# Reading a minibinder's interface with a Chryseobacterium ACT domain protein

The target is an ACT domain-containing protein from Chryseobacterium, possibly one domain of it, and the binder is a 92-residue minibinder.

Target sequence: MKKEHKEYTITAYTEDCLGLISRINAIFSRRRISMVNFNMGPVETENIRKFVITIRETEESVQKITRQMEKQVDILEVHYHRNPYFTAIEHAS

Starting binder: DEIAYLRGLAYWQARFLKRRQWNAFQAKDKDAEPETRGHLLSAQDIFNAIEAAARGRVSVATVMRMIEALQRAAGLPSSEDFEYNPDDDDDD

Predicted structure:
Amino acid sequence: MKKEHKEYTITAYTEDCLGLISRINAIFSRRRISMVNFNMGPVETENIRKFVITIRETEESVQKITRQMEKQVDILEVHYHRNPYFTAIEHAS
Amino acid sequence: DEIAYLRGLAYWQARFLKRRQWNAFQAKDKDAEPETRGHLLSAQDIFNAIEAAARGRVSVATVMRMIEALQRAAGLPSSEDFEYNPDDDDDD
């Protein structure tokens, strides 16, 4: 059994929506998931916003959250990847 | 249960509109973007109606009528093609 937390980056492309940030926050809050980073980037086109969200969770948890995000009508595309650089860089002192 | 089925169906329906809108943005099709946005707003109304139905404020039949109306207006696949997957309801 493996309950290992990894760092995942969730990328979502959305149409512009004033209430969307609040709805996204509610999805994470309900699951008691803290965002390591939340970034709303510049629009790539006139009507599209890009959200980049970093979390430290199990893969099962990130799969559930991204499926719930896919249910938001304003979210056109969402995917995630594991950050291969999360393993700490150990420094000899 | 019947509300979970409606949520899955409405999500399934909205995915076709989302793909259409994503493709329109990628192709810079200025005529398709506002039409598909209008259909996506109707899909939002359906999600809101499903939550009202969960509280007993709207009938399931009314929600199904809204889903079928959007399917006809936007030329979407028939709701009979929807394959309900209960694993997708595990977000509680």

The target's site includes strand residues Tyr13, Glu15, Ile48 and Leu76, helix residues Glu70 and Lys71, and loop residues Glu46 and Val73. All structures and outcomes here come from computation, not experiment. Each candidate is compared with the reference, the best design so far.

## Candidate 1

Does Q21F+F25Y+D92L bring stronger predicted binding than the starting reference? No, it weakens. In the binder's first helix, Gln21 hydrogen-bonds to target Glu15 and Phe25 rests against target Ile48 and Leu76; terminal Asp92 has no steady partner. The candidate has no reliable pose, but its bulkier side chains may crowd these strands.

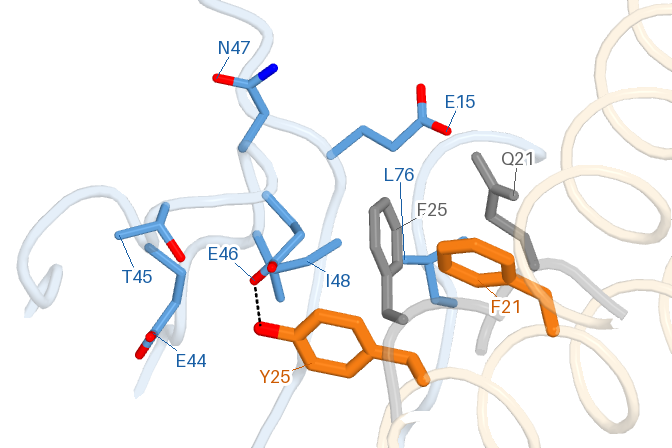
Q21F and F25Y near target Glu15, Ile48 and Leu76, with old side chains gray, new ones orange and target residues blue. In every panel, a dashed line is a polar contact in that particular model; only those that persist from model to model count as bonds in the text.

## Candidate 2

Is K18Y+D91E a predicted gain, loss or neutral? A large loss. First-helix Lys18 hydrogen-bonds to the backbone of target Glu70, Gln72 and Ile75, while tail Asp91 only grazes the target. No dependable pose emerges, perhaps because tyrosine cannot replace an ammonium group serving several backbone oxygens.

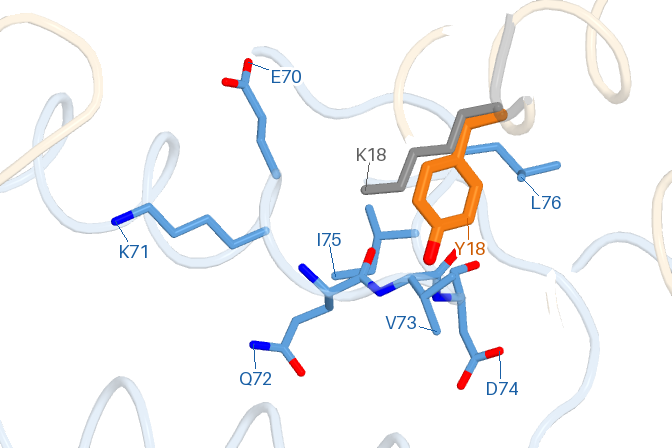
K18Y beside target Glu70, Gln72 and Ile75.

## Candidate 3

Could K18D+W22F+L40V tighten the modelled hold? No, it is far looser, and the placement is uncertain. Aspartate cannot donate Lys18's hydrogen bonds. The other changes shrink first-helix Trp22, which meets target Tyr13, and second-helix Leu40, which meets target Val73, so all three may contribute.

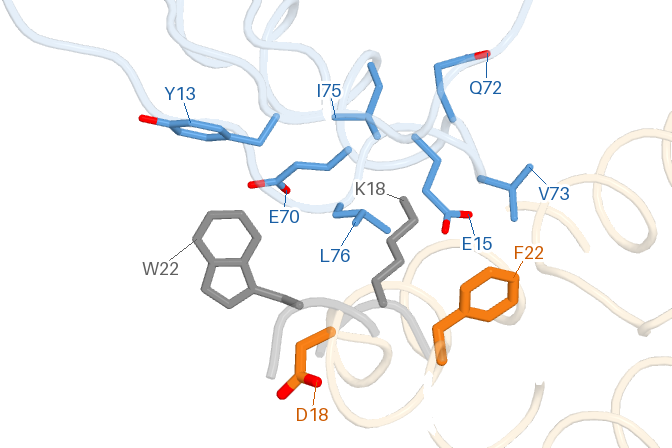
K18D and W22F with target Tyr13, Glu70, Gln72 and Ile75.

## Candidate 4

Does K18R+F47A strengthen predicted binding? No, it weakens sharply, leaving no trustworthy pose. Arginine keeps Lys18's charge, but its broad tip may fit the target backbone poorly. Alanine also removes the second-helix ring that lies against target Val73.

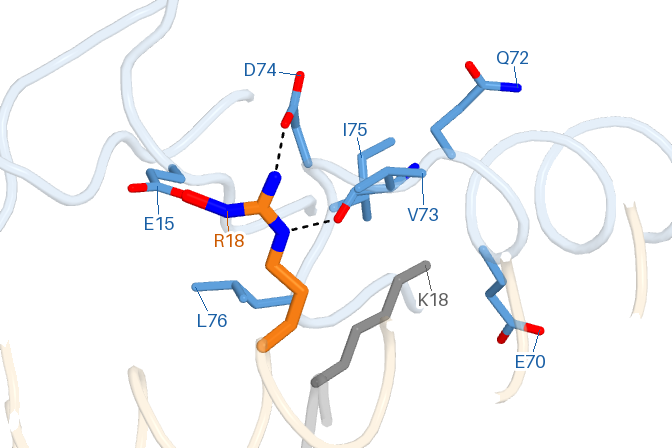
K18R near target Glu70, Gln72 and Ile75.

## Candidate 5

Does A43D+F47M count as a computed gain, loss or neutral? A large loss. In the second helix, Ala43 skims target Val73 and Phe47 leans on it. The new arrangement is unresolved, though a charge beside that nonpolar valine could be costly.

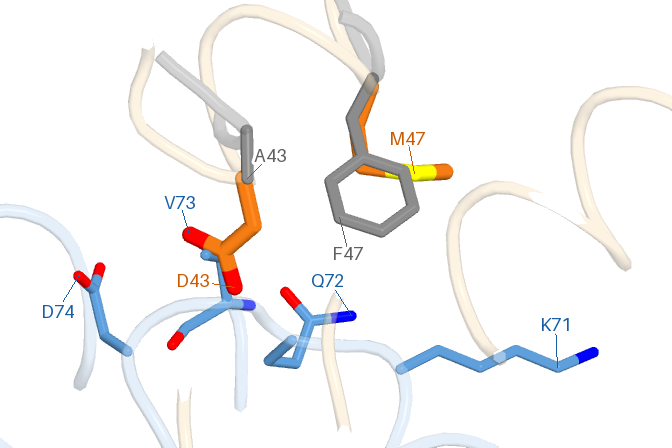
A43D and F47M near target Val73.

## Candidate 6

Could R37N+D89Q give a tighter predicted hold? No, a looser one, with no clear pose. Second-helix Arg37 forms a salt bridge with target Glu15, which short, neutral asparagine cannot reproduce. Tail Asp89 only brushes target Lys71, making the arginine change the likelier cause.

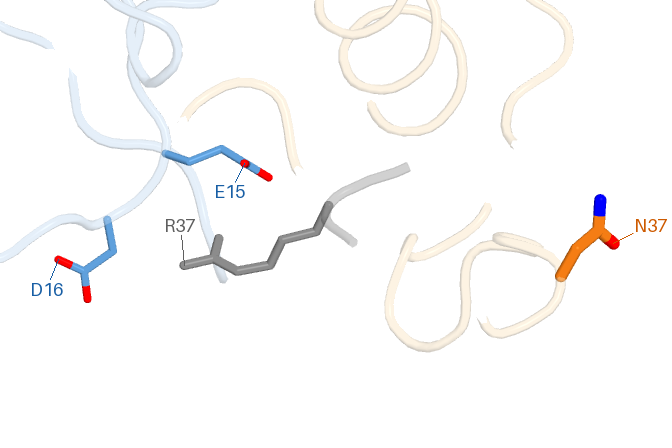
R37N near target Glu15 and Asp16.

## Candidate 7

Is K18R+L40N expected to bind more strongly? No, more weakly, and its position is unsettled. Arginine again replaces the backbone-bonding lysine, while polar asparagine replaces the leucine against target Val73. Either could be responsible.

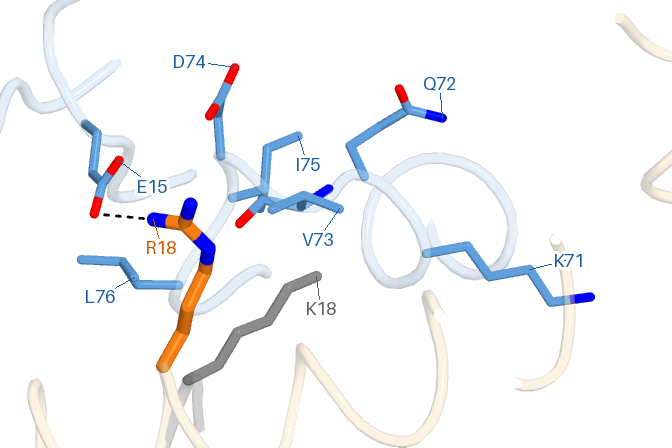
K18R beside target Gln72, Val73 and Ile75.

## Candidate 8

Is R19T+F25E+F47V a modelled gain, loss or neutral? A large loss, without a credible pose. First-helix Arg19 hardly reaches target Glu77, and valine shortens the side chain facing target Val73. Glutamate replaces Phe25 near target Glu15 and Ile48, where repulsion and lost nonpolar packing are plausible.

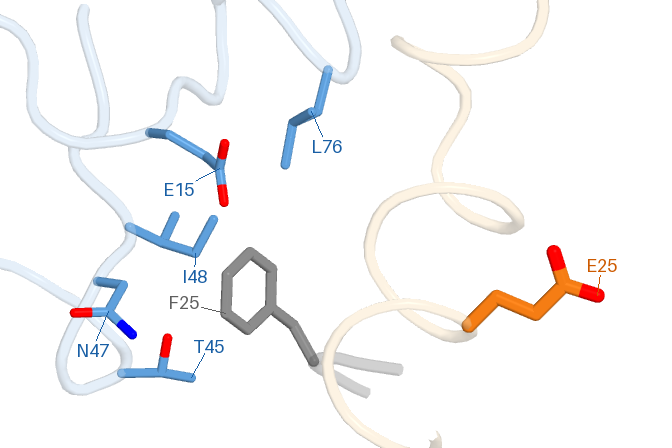
F25E near target Glu15, Ile48 and Leu76.

## Candidate 9

Could F25I+E33M tighten the predicted hold? Yes, and this becomes the reference. Ile25 keeps Phe25's contacts with target Glu15 and Ile48 but releases Asn47 and Leu76. Second-helix Met33, like the glutamate before it, just grazes target Asn47. Binder Trp22 now reaches target Leu76, and binder Arg37 adds a salt bridge to target Asp74. A smaller nonpolar residue may let its neighbours settle closer, though neither change is tested alone.

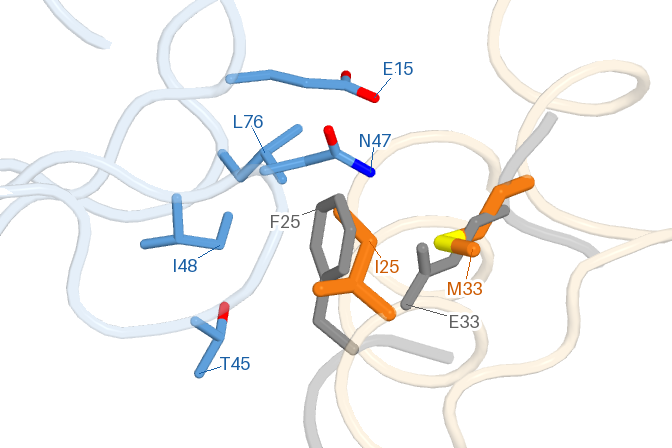
F25I and E33M with target Glu15, Asn47 and Ile48.

## Candidate 10

Does R37T+F47Q bring stronger computed binding? No, it is much weaker, with no firm placement. Threonine cannot make Arg37's salt bridges to target Glu15 and Asp74, and glutamine puts a polar group where Phe47 meets target Val73.

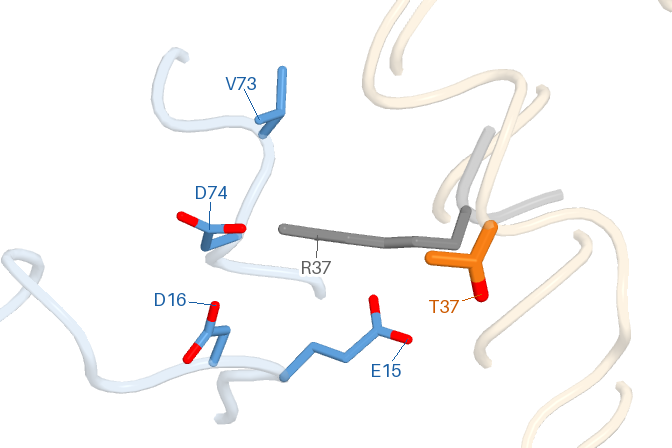
R37T near target Glu15 and Asp74.

## Candidate 11

Is Y11W+K18S a predicted gain, loss or neutral? A large loss. First-helix Tyr11 lies against target Lys71, and tryptophan enlarges that ring. The pose is unreliable, but serine is probably too short for Lys18's backbone partners.

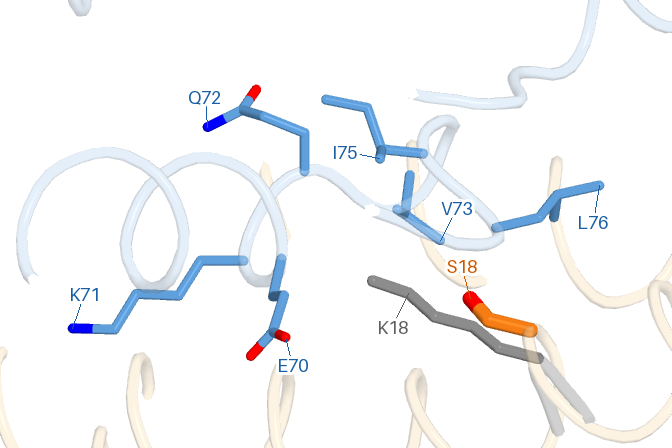
K18S near target Glu70, Gln72 and Ile75.

## Candidate 12

Could Q21L+L40Q+D92S give a tighter modelled hold? No, a much looser one. Leucine cannot keep Gln21's hydrogen bond to target Glu15, and serine removes the charge Asp92 now pairs with target Arg31. Leu40, by now in light contact, turns polar. Without a dependable pose, the causes cannot be separated.

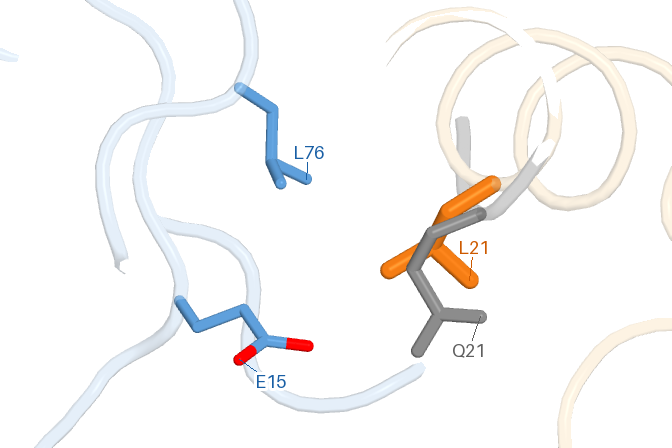
Q21L beside target Glu15 and Leu76.

## Candidate 13

Does R15E+R37E strengthen predicted binding? No, it falls steeply, and no convincing pose remains. The binder's first-helix Arg15 has no steady partner, but reversing Arg37's charge probably turns attraction to target Glu15 and Asp74 into repulsion.

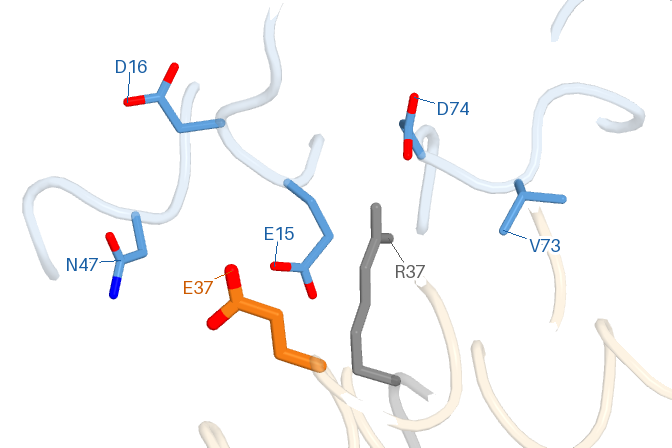
R37E near target Glu15 and Asp74.

## Candidate 14

Is K28G+F47L a computed gain, loss or neutral? A gain, so both changes carry forward. Binder loop position 28 makes no steady contact either way, and Leu47 touches target Val73 less than phenylalanine does. Binder Trp22 trades target Ile48 and Leu76 for Glu77, and binder Gln21 packs less against target Glu15. These contacts do not explain the gain.

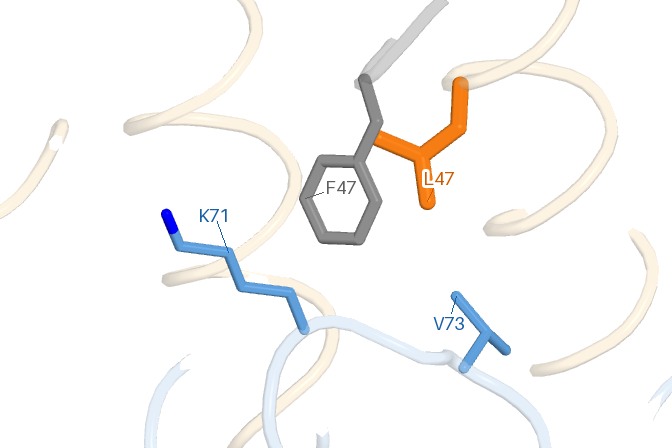
F47L near target Lys71 and Val73.

## Candidate 15

Could A14G+L47H tighten the predicted hold? No, it loosens. First-helix Ala14 and second-helix Leu47 both brush target Val73; neither replacement keeps steady contact. The binder shifts, its Tyr11 leaving target Lys71 while its Trp22 returns to target Ile48 and Leu76. Glycine may also destabilize the helix.

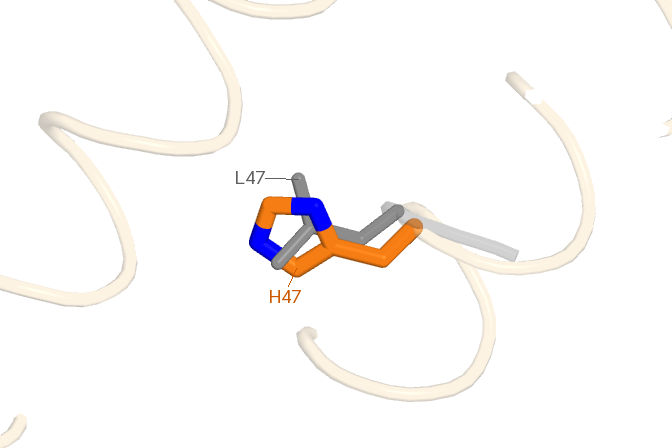
L47H, with no target residue near enough to draw.

## Candidate 16

Does I25T+D91Q bring stronger modelled binding? No, far weaker, with the pose in doubt. Ile25 now nestles against target Thr45 and Ile48, and threonine offers less nonpolar surface. Tail Asp91 scarcely touches target Arg31, so position 25 is the likelier cause.

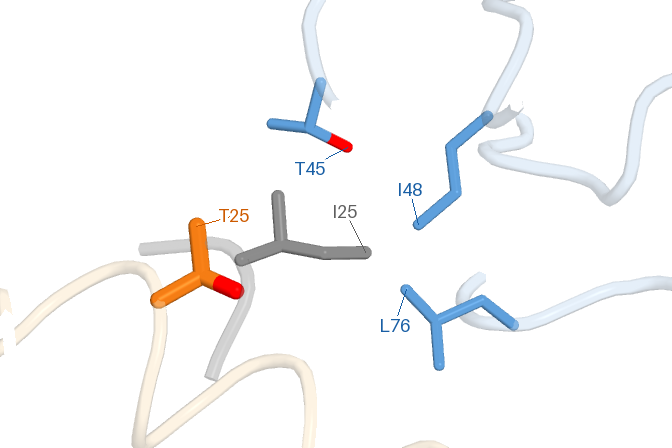
I25T with target Thr45, Ile48 and Leu76.

## Candidate 17

Is W22M+D81A a predicted gain, loss or neutral? A gain, making this the reference. Met22 keeps Trp22's contacts with target Tyr13 and Glu77 and adds Leu76, perhaps because a flexible chain follows the strands better. Binder Leu40 also meets target Glu15. Binder loop position 81 has no steady contact before or after, though an indirect effect is possible.

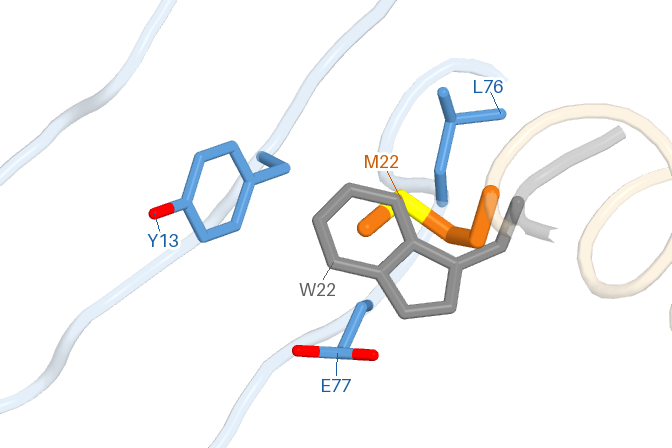
W22M with target Tyr13, Leu76 and Glu77.

## Candidate 18

Could D1S+Q21L+L41R give a tighter computed hold? Yes, and all three are kept. The binder's first residue and second-helix position 41 make no steady contacts either way. Leu21 gives up the hydrogen bond to target Glu15 but stays against target Leu76, a nonpolar match. Binder Ile25 and Met33 now meet target Glu46, whose backbone accepts a hydrogen bond from binder Arg37, while Met22 and Met33 shed other contacts. Q21L also appears in candidate 12, so its effect may depend on its surroundings.

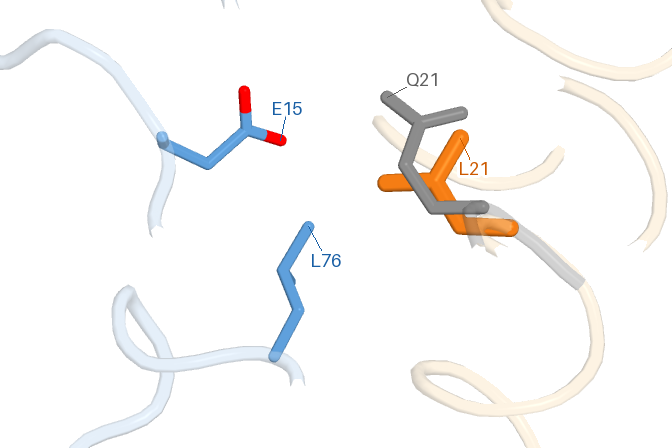
Q21L near target Glu15 and Leu76.

## Candidate 19

Does K18F+D91E+D92Y strengthen predicted binding? No, it weakens greatly, with no reliable pose. Phenylalanine cannot form Lys18's backbone hydrogen bonds. In the tail, glutamate lengthens Asp91, now salt-bridged to target Lys71, and tyrosine replaces Asp92, which only skims target Arg31.

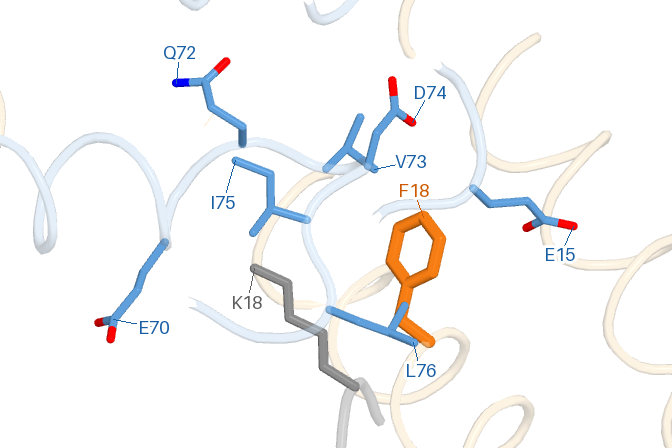
K18F near target Glu70, Gln72 and Ile75.

## What does this target want from a binder?

Candidate 18 is the best design, with a confidently modelled interface and far better predicted binding than the start. It carries D1S+Q21L+W22M+F25I+K28G+E33M+L41R+F47L+D81A.

Final binder: SEIAYLRGLAYWQARFLKRRLMNAIQAGDKDAMPETRGHLRSAQDILNAIEAAARGRVSVATVMRMIEALQRAAGLPSSEAFEYNPDDDDDD

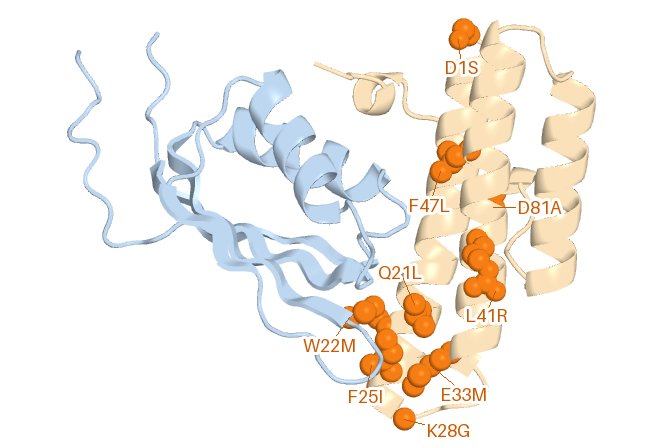
The final complex, with the target pale blue, the binder pale orange and changed side chains as orange spheres.

The predictions favor keeping binder Lys18 against the backbone of target Glu70, Gln72 and Ile75, and binder Arg37 paired with target Glu15. Every candidate replacing either fares worse, although always alongside other changes.

They also favor medium-sized nonpolar side chains at binder positions 21, 22 and 25, covering target Tyr13, Ile48 and Leu76. Binder Leu40 and Gln44 flank target Val73, and leucine suffices at position 47. At the edges, binder Lys30 and Met33 meet target Glu46, while binder Tyr11, Asp88 and Asp91 engage target Lys71.

The modelled results argue against acidic residues facing target Glu15, polar replacements at binder positions 25, 40 and 47, and any substitute tried for binder Lys18, even arginine.